Engineer: The target is the phosphocarrier protein HPr from Bacillota: MAERKIVVTNETGLHARPAASLVQFVKNYPGDVKLVKDGKEANAKSIFNVMSLGISKGTEIGIIVEGEDEEAFADKLTDFIDNLSE

The starting design is a 76-residue minibinder: SNSLRSAARIAIIIDILDEIIAFLEELLKNGKKGKKLLRWAPDLADYLASEAEDSVEAQRKVKKIRKLIDKVRAQQ

How does it sit?

Analyst: On binder helix 1, I12 and I16 lie against a target patch formed by V23, Q24, K27 and I47, while E19 hydrogen-bonds to target S46 and the backbone of I47 and F48. Binder F23 and, from helix 2, L37 meet target F48. Further along helix 2, W40, L44 and Y47 cover target H15, A16, R17, A20 and M51. All structures and binding effects here are computed predictions, not laboratory measurements.

Engineer: With that as the parent sequence, what do I12V and E51D do?

Analyst: Predicted affinity is lower. V12 still meets target Q24 and K27, and D51, like the glutamate, only grazes Q24. Binder I16 loses target K27, while W40 gains target F48. Both swaps shorten a side chain, and neither can be blamed alone.

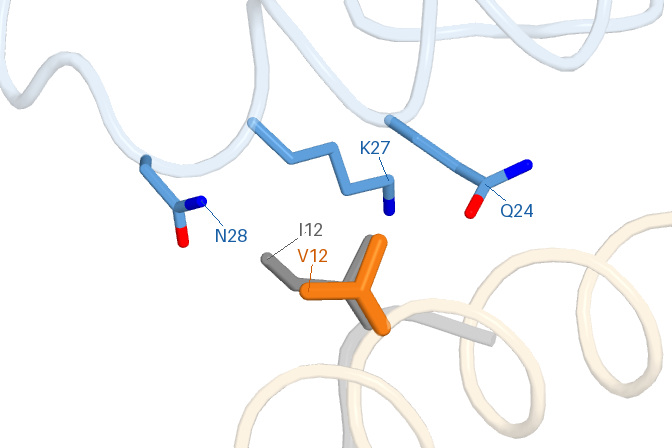
I12V beside target Q24, K27 and N28, with the old side chain gray, the new one orange and target residues blue. In every panel, a dashed line is a polar contact in that particular model; the text follows the consensus of the predictions, so the two can differ.

Engineer: What about Y47H with K64R?

Analyst: Predicted affinity is about the same. Histidine keeps target R17 but gives up A20 and the hydrogen bond to S21. A new bond from binder E51 to target Q24 may compensate. Position 64, on helix 3, makes no lasting contact either way.

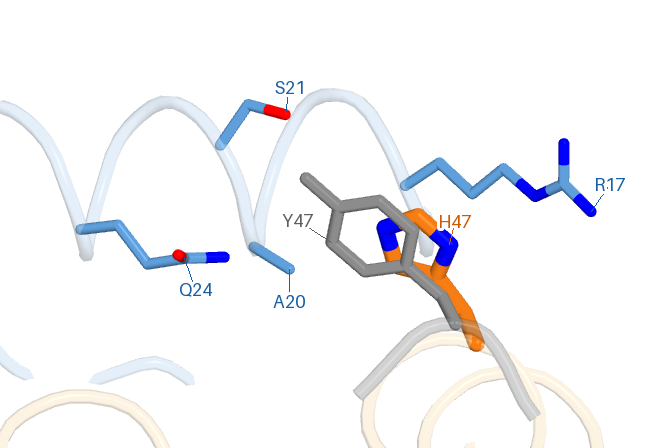
Y47H beside target R17, A20, S21 and Q24.

Engineer: And D15W with L44E?

Analyst: This design has far lower predicted affinity and no reliable placement. D15 only skims target K27 in the parent, but L44 rests against target A16 and M51. Burying a charge there is a plausible cause, though the bulky tryptophan may contribute.

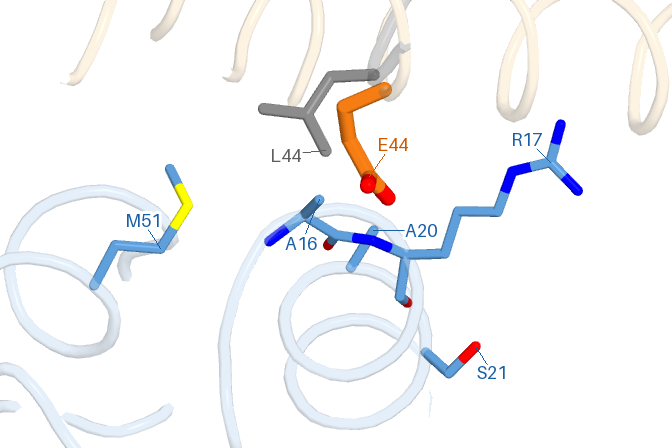
L44E laid onto the parent's pose, near target A16 and M51.

Engineer: How do E19D and F23M fare on helix 1?

Analyst: Predicted affinity is far lower. M23 still meets target F48, but D19 trades the hydrogen bonds to target S46 and the neighboring backbone for a salt bridge with K27. Binder Y47 also loses its bond to target S21. Aspartate, a carbon shorter, probably cannot reach the glutamate's site.

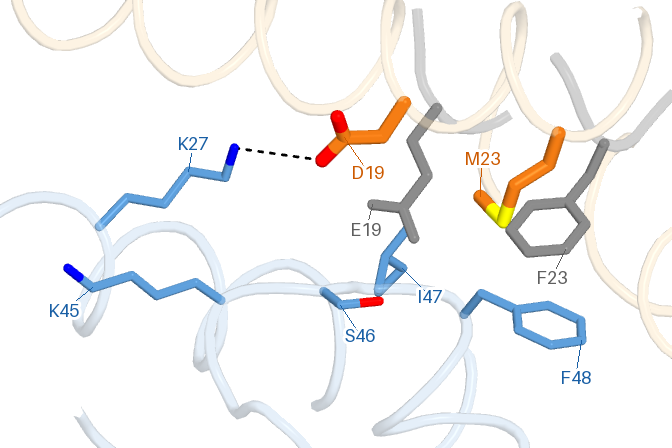
E19D and F23M with target K27, S46, I47 and F48.

Engineer: What happens with F23Y and L37V?

Analyst: They lower predicted affinity. Both new residues still touch target F48, and binder W40 joins them, while L44 loses target A16. The packing seems to shift, but this pair alone cannot show which swap matters.

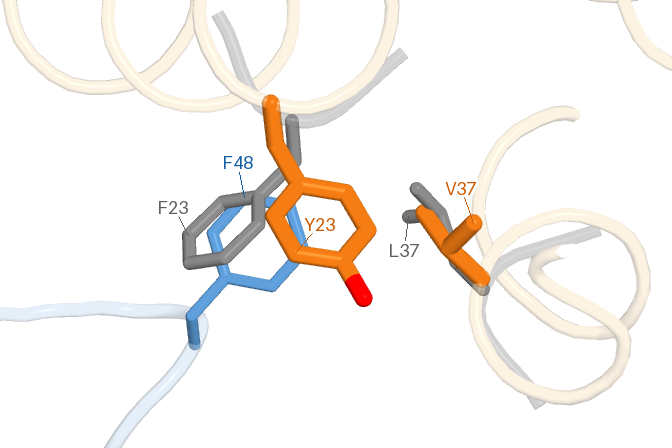
L37V and F23Y around target F48.

Engineer: And W40M with Y47W, on helix 2?

Analyst: Predicted affinity comes out lower. M40 keeps target M51 but loses H15, which the broad tryptophan ring reaches. W47 lies against target R17, A20 and S21 without tyrosine's hydrogen bond. Either loss could be responsible.

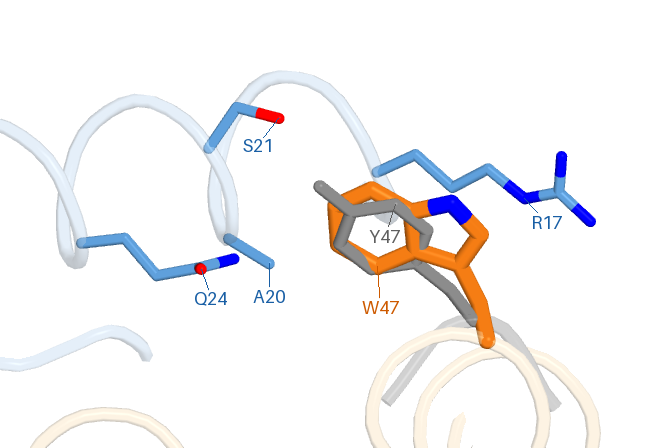
Y47W beside target R17, A20 and S21.

Engineer: What does F23M do alone?

Analyst: It leaves predicted affinity essentially unchanged. Flexible, nonpolar methionine covers target F48 in place of the ring. That points to E19D as the damaging swap in the earlier pair.

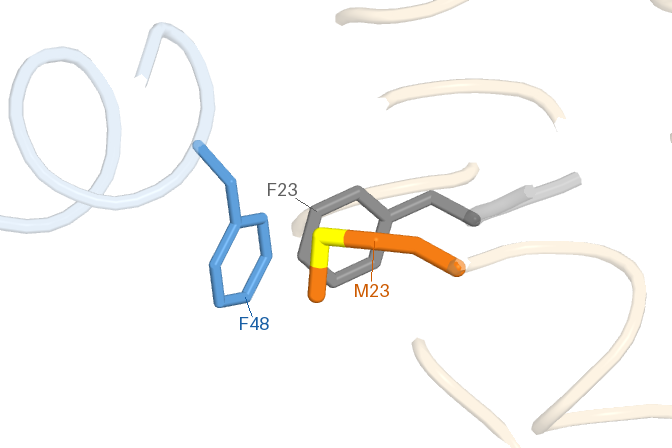
F23M beside target F48.

Engineer: How about D43E on helix 2?

Analyst: There is little change in predicted affinity. Aspartate only brushes target A16 and R17, and the longer glutamate settles against A16, apparently adding too little to matter.

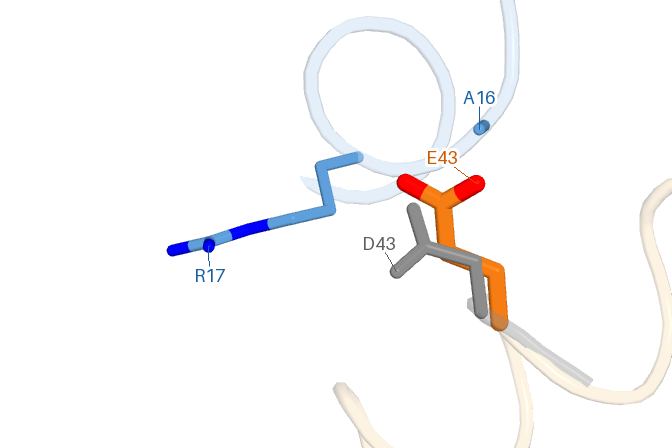
D43E with target A16 and R17.

Engineer: And E19A?

Analyst: Predicted affinity is far lower, and the binder finds no dependable position. Alanine cannot accept hydrogen bonds from target S46 or the backbone of I47 and F48. Backbone NH groups exposed at the start of a helix suit a carboxylate, so this glutamate likely anchors the interface.

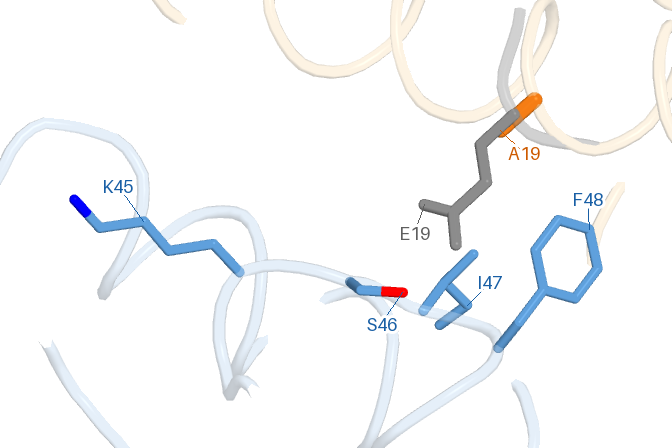
E19A near target S46, I47 and F48.

Engineer: What about L37V by itself?

Analyst: That swap gives lower predicted affinity. Valine still touches target F48, and binder W40 again gains contact there. The shorter side chain probably fits less snugly, which could also account for the result alongside F23Y.

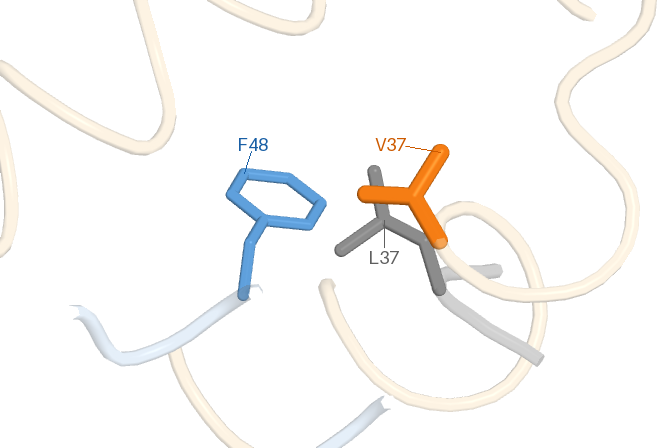
L37V beside target F48.

Engineer: What does E51Q do on helix 2?

Analyst: Predicted affinity is higher. Glutamate hardly reaches target Q24, whereas glutamine hydrogen-bonds to it, perhaps because its amide can both donate and accept. Binder I16 also gains target Q24, and D43 gains target R17. This design replaces the start as the parent sequence.

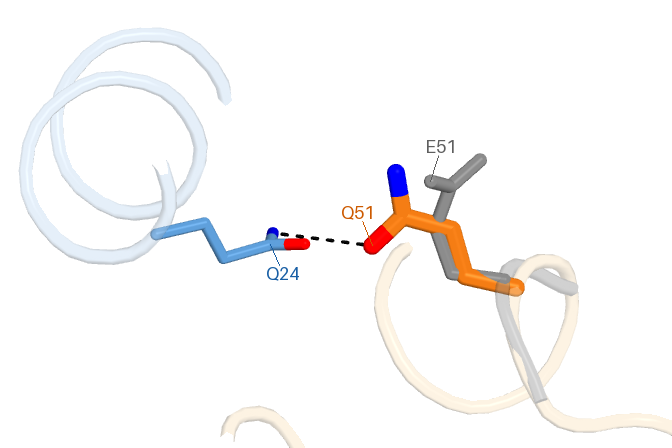
E51Q beside target Q24.

Engineer: On that parent, what about L38F with Y47F?

Analyst: The pair gives higher predicted affinity, and both swaps are carried forward. F47 keeps target R17 and A20 without the hydroxyl's bond to S21, so that bond looks dispensable. Position 38 has no stable target contact before or after. Binder D15 gains a salt bridge to target K27, and I20 meets target F48. The helices may seat better, but neither swap can take sole credit.

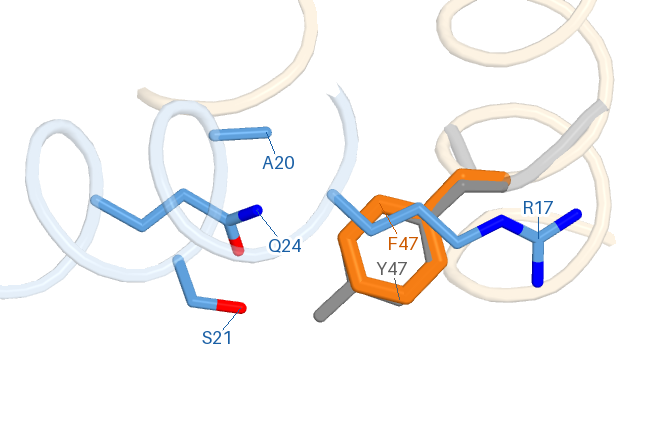
Y47F with target R17, A20 and S21.

Engineer: And K36R, on helix 2?

Analyst: Predicted affinity holds about level, so the parent keeps K36. Lysine has no regular partner on the target, while arginine hydrogen-bonds to the backbone of target S52. Competition from water may cancel the benefit.

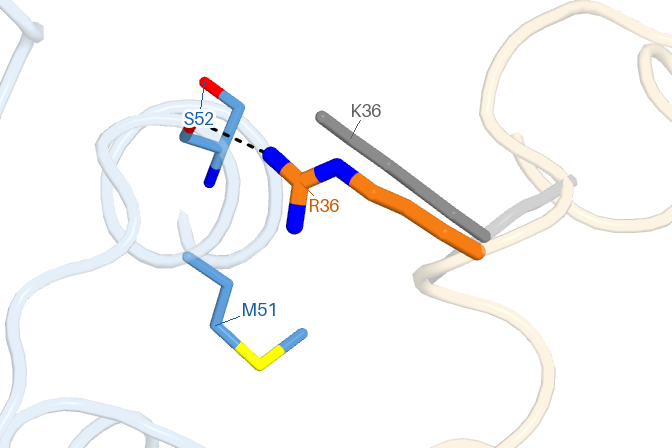
K36R near target M51 and S52.

Engineer: What happens with I20K on helix 1?

Analyst: Far lower predicted affinity results, with no trustworthy bound arrangement. Isoleucine lies against target F48, so lysine probably brings a charge into a nonpolar part of the interface.

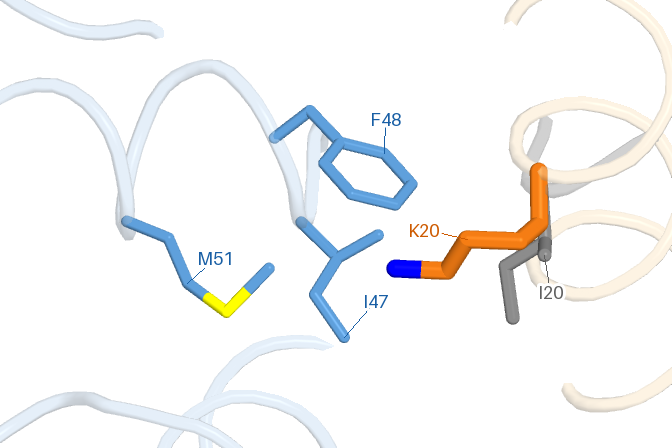
I20K laid onto the parent's pose, near target I47, F48 and M51.

Engineer: How about F23Y with L37R?

Analyst: Predicted affinity is much lower. Y23 stays on target F48, but R37 abandons target F48, M51 and S52, which leucine covers in this parent. Binder D15 and I16 lose target K27, and E19 packs less closely against target S46. Arginine on a greasy patch is the likelier cause, though it is not isolated here.

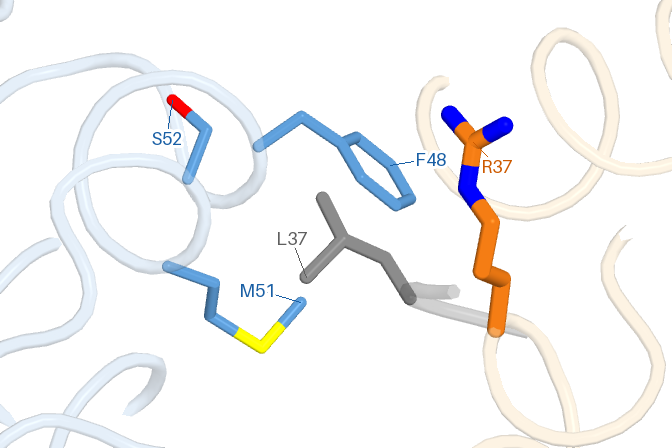
L37R with target F48, M51 and S52.

Engineer: And E19Y with Q51M?

Analyst: This design is far lower in predicted affinity and cannot be placed with confidence. It removes both the carboxylate that bonds around target S46 and the amide that bonds to target Q24. Given E19A, losing the glutamate may be enough.

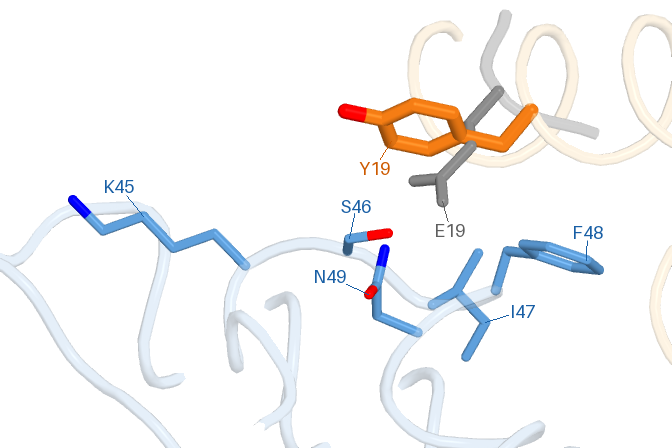
E19Y near target S46, I47 and F48.

Engineer: What does I20T do?

Analyst: Predicted affinity barely moves, and the parent stays. Threonine still touches target F48. Binder L44 shifts from target A16 and M51 to F48, while binder D43 gains target A16 and I16 loses target K27. Position 20 seems to accept a small neutral residue where it rejects lysine.

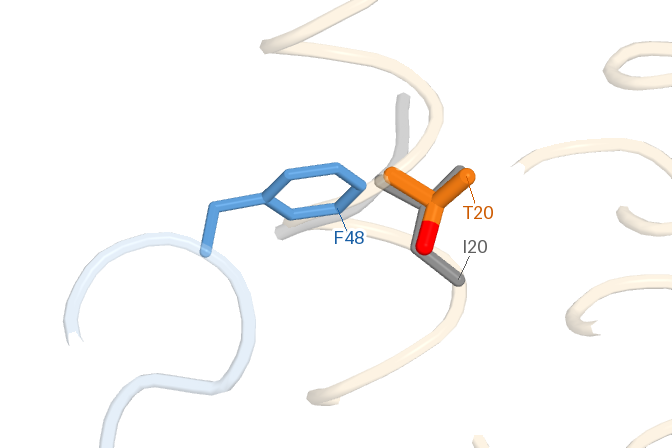
I20T beside target F48.

Engineer: And I12L with I16N?

Analyst: Predicted affinity is far lower, and no convincing pose emerges. In the parent, both isoleucines meet target Q24 and K27, and I16 also reaches target V23 and I47. Polar asparagine probably suits those nonpolar residues poorly, although leucine's different shape may contribute.

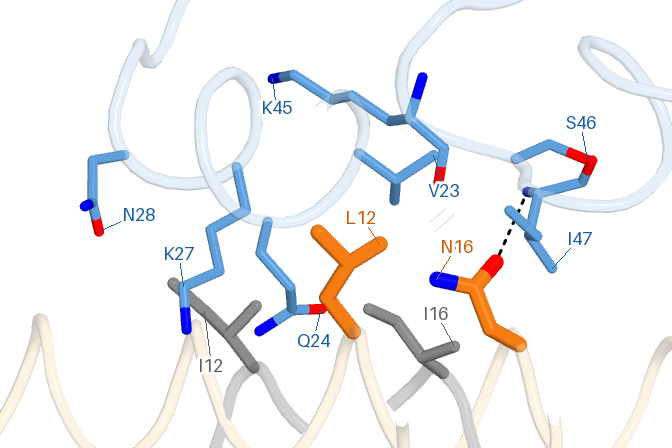
I16N and I12L with target V23, Q24, K27 and I47.

Engineer: Which design is best overall?

Analyst: The one carrying L38F, Y47F and E51Q, with far higher predicted affinity than the start and a confidently modelled interface: SNSLRSAARIAIIIDILDEIIAFLEELLKNGKKGKKLFRWAPDLADFLASQAEDSVEAQRKVKKIRKLIDKVRAQQ

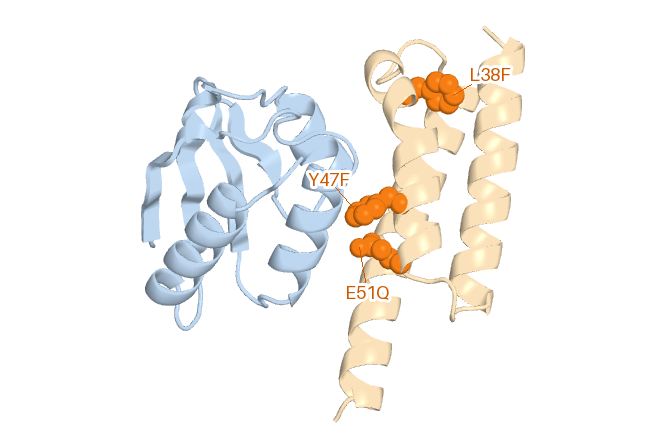
The final complex, with the target pale blue, the binder pale orange and side chains that differ from the start as orange spheres.

Engineer: So what does this target want from a binder?

Analyst: The predictions favor glutamate at binder position 19, long enough to reach target S46 and the backbone of I47 and F48. Around it they favor nonpolar packing: binder I12 and I16 along the target helix bearing Q24 and K27, I20, F23 and L37 around target F48, and W40 and L44 over target A16 and M51. Methionine at 23 and threonine at 20 are tolerated.

They also favor glutamine at binder 51, facing target Q24, and phenylalanines at 38 and 47, judged only as a pair. Binder D15 and D43 form salt bridges with target K27 and R17, though their individual worth is unknown. The predictions argue against shortening or replacing E19, trimming L37 to valine and putting lysine at 20. Less certainly, since the swaps come in pairs, they disfavor charge at 37 or 44 and a polar residue at 16.